Student: The target is a phage tail assembly protein from Pseudomonadota.

Target sequence: MKEKQTTDGADLATNQPITLDVPIVRGTTQITEVTINKPNSGALRGTRLQALIETDVDSLIRVLPRITTPNLTAAEVANLDPADLYQLSQAVAIFFLPNSVRSDFLNS

Starting minibinder: SLEARRRARLARLAARIIARRLRRRYGGRKTAPSEEEFTRRLLAQQSSPLAFALGIYQARSAARREKDDPELVREFMRLQ

All structures and effects on binding here are computed, not measured.

How does the binder replacement I18→L, in helix 1, fare?

Tutor: It is about level with the start by the score. Either side chain rests against the target's Y86, which suggests that the branching matters little. The starting design remains the incumbent, the best so far.

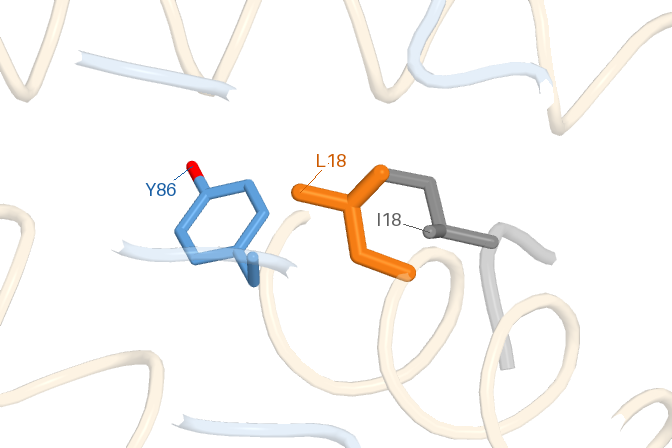
I18→L beside target Y86, with the old side chain gray, the new one orange and target residues blue. Each close-up shows one of several predicted models, with close polar atoms joined by dashes; the description keeps to bonds found in a majority of the models.

Student: What about Q58→L in helix 3?

Tutor: That candidate is inferior by the score. The glutamine hydrogen-bonds to the target's T55, Y86 and I53 backbone, which a leucine side chain cannot do. Losing those bonds is a plausible cause, but the candidate has no reliable predicted placement to inspect.

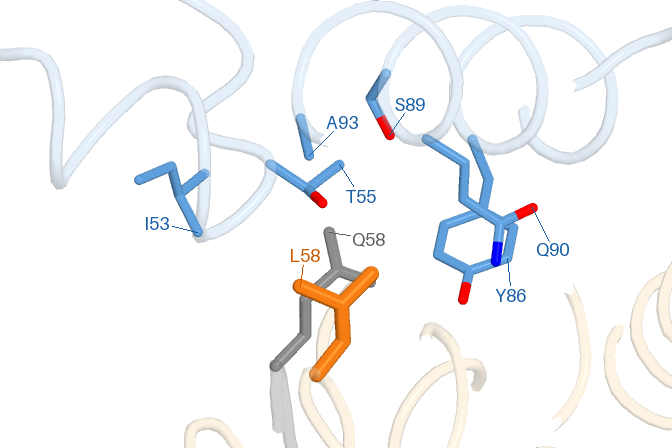
Q58→L with target I53, T55, Y86, S89, Q90 and A93.

Student: And L22→T in helix 1?

Tutor: The score hardly moves, so leucine stays. It lies against the target's T55 and Y86, whereas the shorter threonine only grazes T55. That packing appears dispensable.

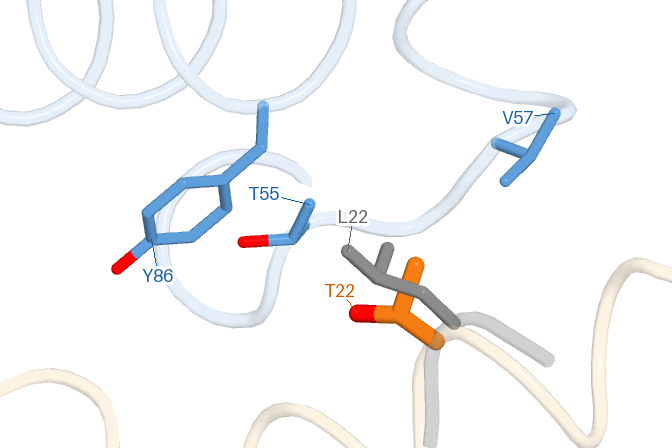
L22→T near target T55, V57 and Y86.

Student: What does Y57→F do in helix 3?

Tutor: It is superior by the score and becomes the incumbent. The ring keeps the target's I53 and L97, though not P98, and these nonpolar neighbours may suit it better without a hydroxyl. Salt bridges also change: binder R21 gains target D56, binder R25 moves from target D56 to D58, and binder R41 gains target D21. The benefit may therefore not be wholly local.

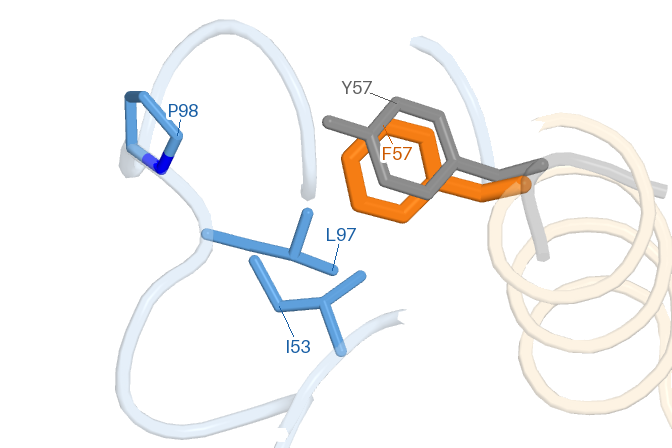
Y57→F among target I53, L97 and P98.

Student: With F57 in place, how does Y26→W in helix 1 compare?

Tutor: About even, and it is not kept. Tryptophan still meets the target's V57 and L85, but lacks tyrosine's contact with P82 and its hydrogen bond to the L80 backbone. The larger ring brings no net advantage.

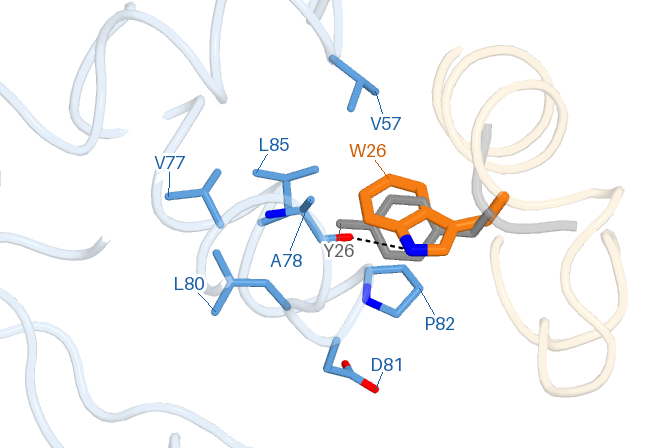
Y26→W with target V57, L80, P82 and L85.

Student: What happens with L22→E in helix 1?

Tutor: It roughly ties with the incumbent, which stands. Glutamate trades packing against target Y86 for a hydrogen bond to target T55. The binder shifts, and its R21 and R25 exchange salt bridges for hydrogen bonds, so gains and losses may cancel.

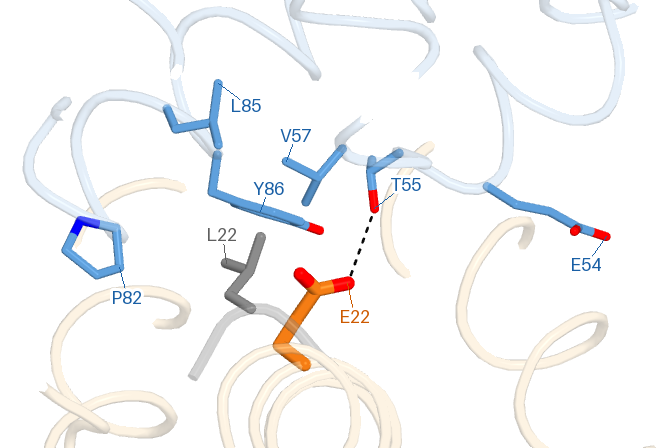
L22→E near target E54, T55, V57 and Y86.

Student: And R25→L, in the same helix?

Tutor: By the score, it is inferior. Leucine preserves the contact with target V57 but cannot form arginine's salt bridge to target D58. Nearby, binder R21 loses its bonds to the target's E54 and D56. A short, uncharged side chain seems to serve this acidic stretch less well.

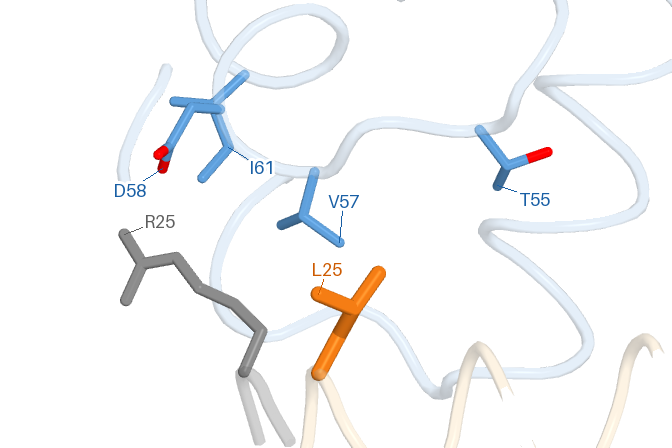
R25→L with target T55, V57, D58 and I61.

Student: How about G55→A in helix 3?

Tutor: Essentially unchanged, so glycine stays. Both residues only brush the target's Y86 and Q90. Alanine generally favors a helix more than glycine does, but no benefit shows here.

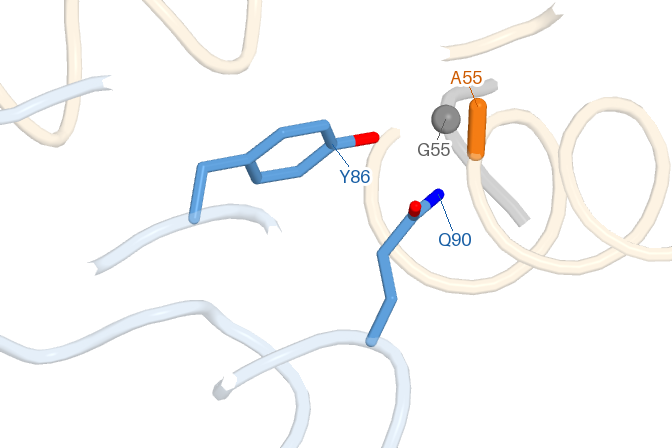
G55→A beside target Y86 and Q90.

Student: What comes of R29→I, in the loop after helix 1?

Tutor: The candidate is on a par with the incumbent and is set aside. Arginine hydrogen-bonds to the target's N79 and A78 backbone, while isoleucine finds no lasting partner. Those loop bonds apparently contribute little.

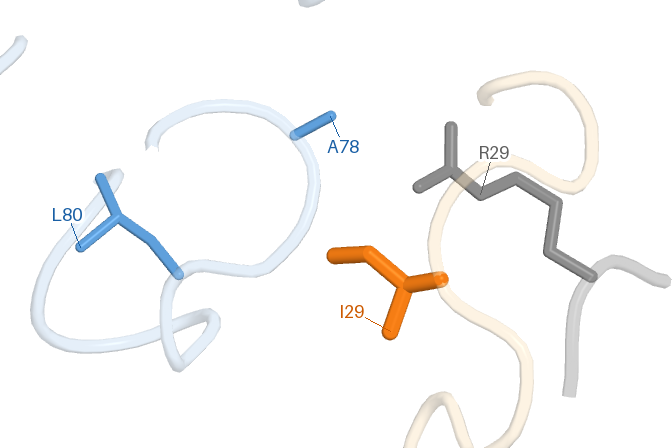
R29→I near target A78 and L80, with the old binder laid onto the new pose.

Student: And L54→F in helix 3?

Tutor: It is far inferior by the score. Leucine sits against a nonpolar patch formed by the target's A93, I94 and L97. A bulkier, rigid ring may not fit there, although the modelled complex is too uncertain to show a clash.

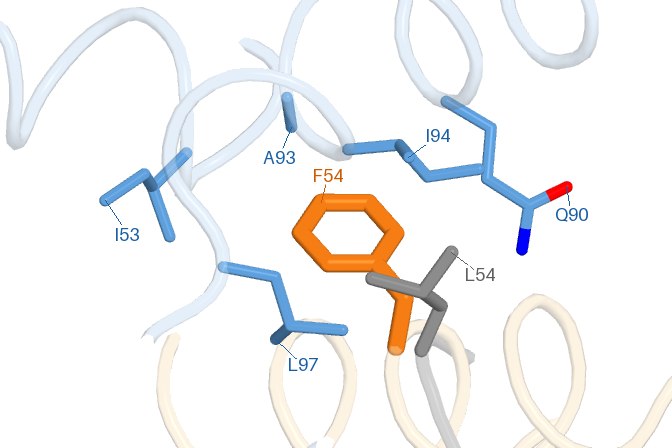
L54→F among target I53, Q90, A93, I94 and L97.

Student: Where does S61→A, also in helix 3, rank?

Tutor: Far superior by the score, making it the new incumbent. Serine touches the target's E54, and alanine touches both E54 and I53. A small nonpolar side chain probably fits here without burying an unpaired hydroxyl, and it may also steady the helix.

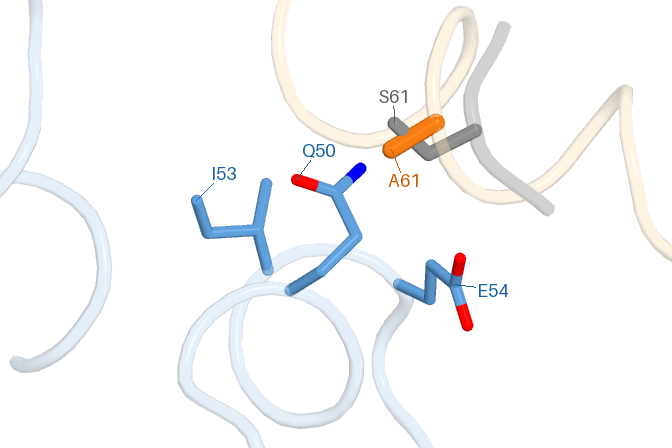
S61→A with target Q50, I53 and E54.

Student: With F57 and A61 carried forward, what does L42→W in helix 2 give?

Tutor: An inferior candidate by the score. Tryptophan keeps leucine's contact with target Y86 and adds a hydrogen bond to it. However, binder L22 moves from target Y86 to P82, and binder L54 and F57 lose target L97 and F96, respectively. The extra bulk may disturb more than the new contacts repay.

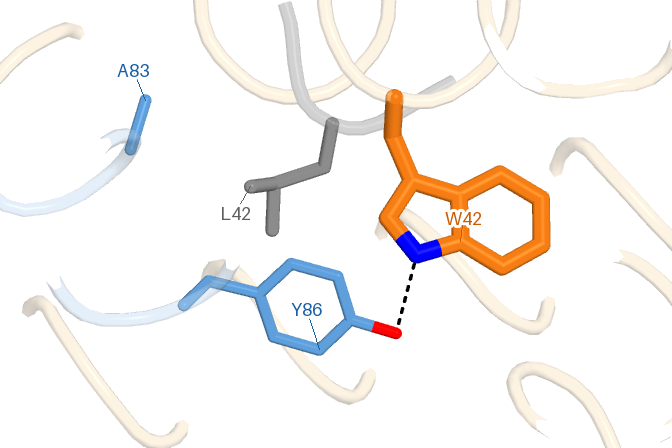
L42→W beside target A83 and Y86.

Student: What about A61→I in helix 3?

Tutor: The score rates it far inferior. Isoleucine meets the same target residues as alanine, I53 and E54, while binder F57 loses target F96. The contacts alone hardly explain so large a drop. Taken with serine, it suggests a tight site that prefers a side chain both small and nonpolar.

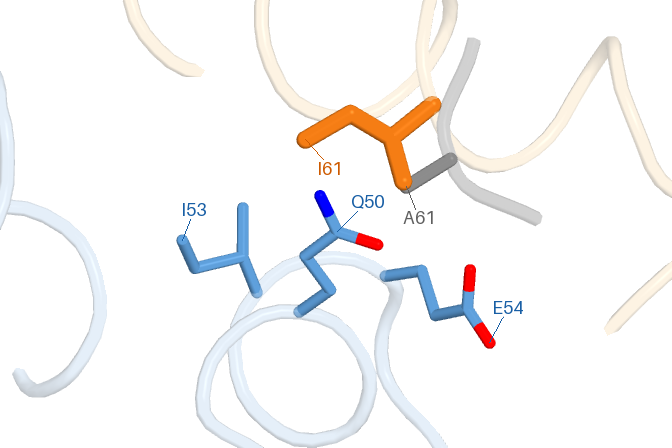
A61→I with target Q50, I53 and E54.

Student: How does F38→L in helix 2 fare?

Tutor: This one is superior by the score and takes over as incumbent. Leucine covers the target's P82 and A83 just as phenylalanine does. Binder L22 gains target L85 and binder P33 gains target P82, although binder A51 loses a backbone hydrogen bond to target Q90. The smaller side chain may let its neighbours settle closer.

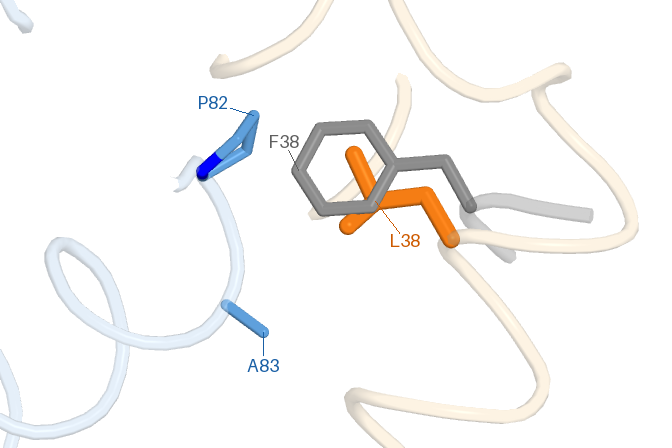
F38→L against target P82 and A83.

Student: On that design, what does R25→Y in helix 1 do?

Tutor: It scores about the same, so arginine stays. Tyrosine gives up the salt bridge to target D58 but keeps target V57 and reaches I61. That added packing, which leucine lacks at this position, may offset the lost charge.

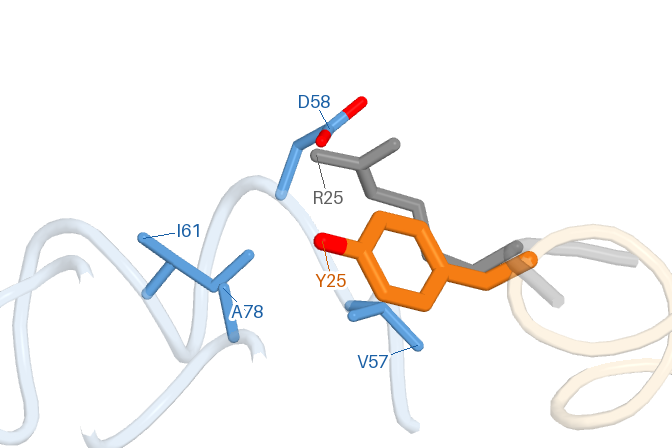
R25→Y with target V57, D58, I61 and A78.

Student: And R41→K in helix 2?

Tutor: Neither superior nor inferior, and the incumbent holds. Lysine retains the salt bridge to target D81 and the contact with A83, but drops arginine's bridge to target D21, which therefore seems to matter little.

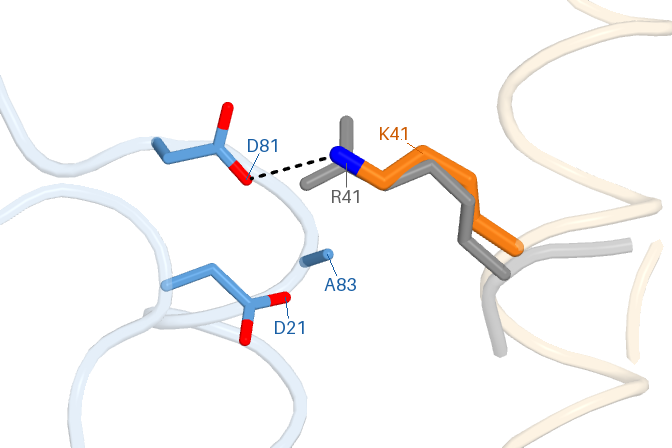
R41→K near target D21, D81 and A83.

Student: What is the result of L38→E in helix 2?

Tutor: Far inferior by the score. Leucine rests on the target's P82 and A83, whereas glutamate scarcely reaches P82. Binder P33 also loses target P82, and binder R25 its bridge to target D58. A negative charge probably suits neither this nonpolar spot nor the adjacent target D81.

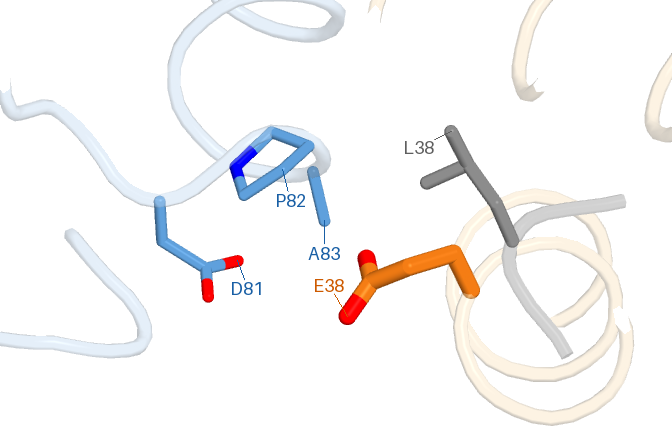
L38→E with target D81, P82 and A83.

Student: Which design is best overall?

Tutor: The one carrying Y57→F, S61→A and F38→L. It is far superior to the start by the score, and its interface is predicted with confidence.

Final sequence: SLEARRRARLARLAARIIARRLRRRYGGRKTAPSEEELTRRLLAQQSSPLAFALGIFQARAAARREKDDPELVREFMRLQ

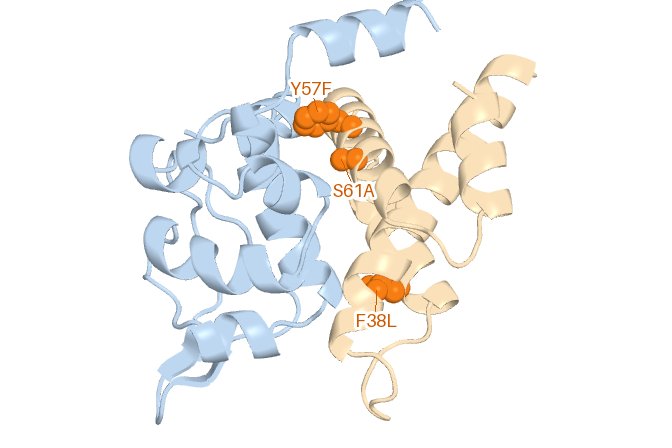
The final complex, with the target pale blue, the binder pale orange and the side chains that differ from the start as orange spheres.

Student: So what does this target want from a binder?

Tutor: The predictions favor a closely fitted nonpolar face on binder helix 3: leucine at 54 against the target's A93, I94 and L97, phenylalanine at 57 against its I53, F96, L97 and P98, and alanine at 61 against its I53 and E54. Within that face they favor a polar glutamine at 58, which in the final model hydrogen-bonds to target Y86 and S89.

On helix 2, they favor leucines at 38 and 42, covering the target's P82, A83 and Y86. Either arginine or lysine at binder position 41 pairs with target D81. On helix 1, position 25 does best with a long side chain, either arginine reaching target D58 or tyrosine reaching target I61. Binder positions 18, 22, 26, 29 and 55 tolerate the replacements tried, without gaining from them.

For predicted binding, the things to avoid are extra bulk at binder positions 42, 54 and 61, a negative charge at 38, and leucine in place of the polar side chains at 25 and 58.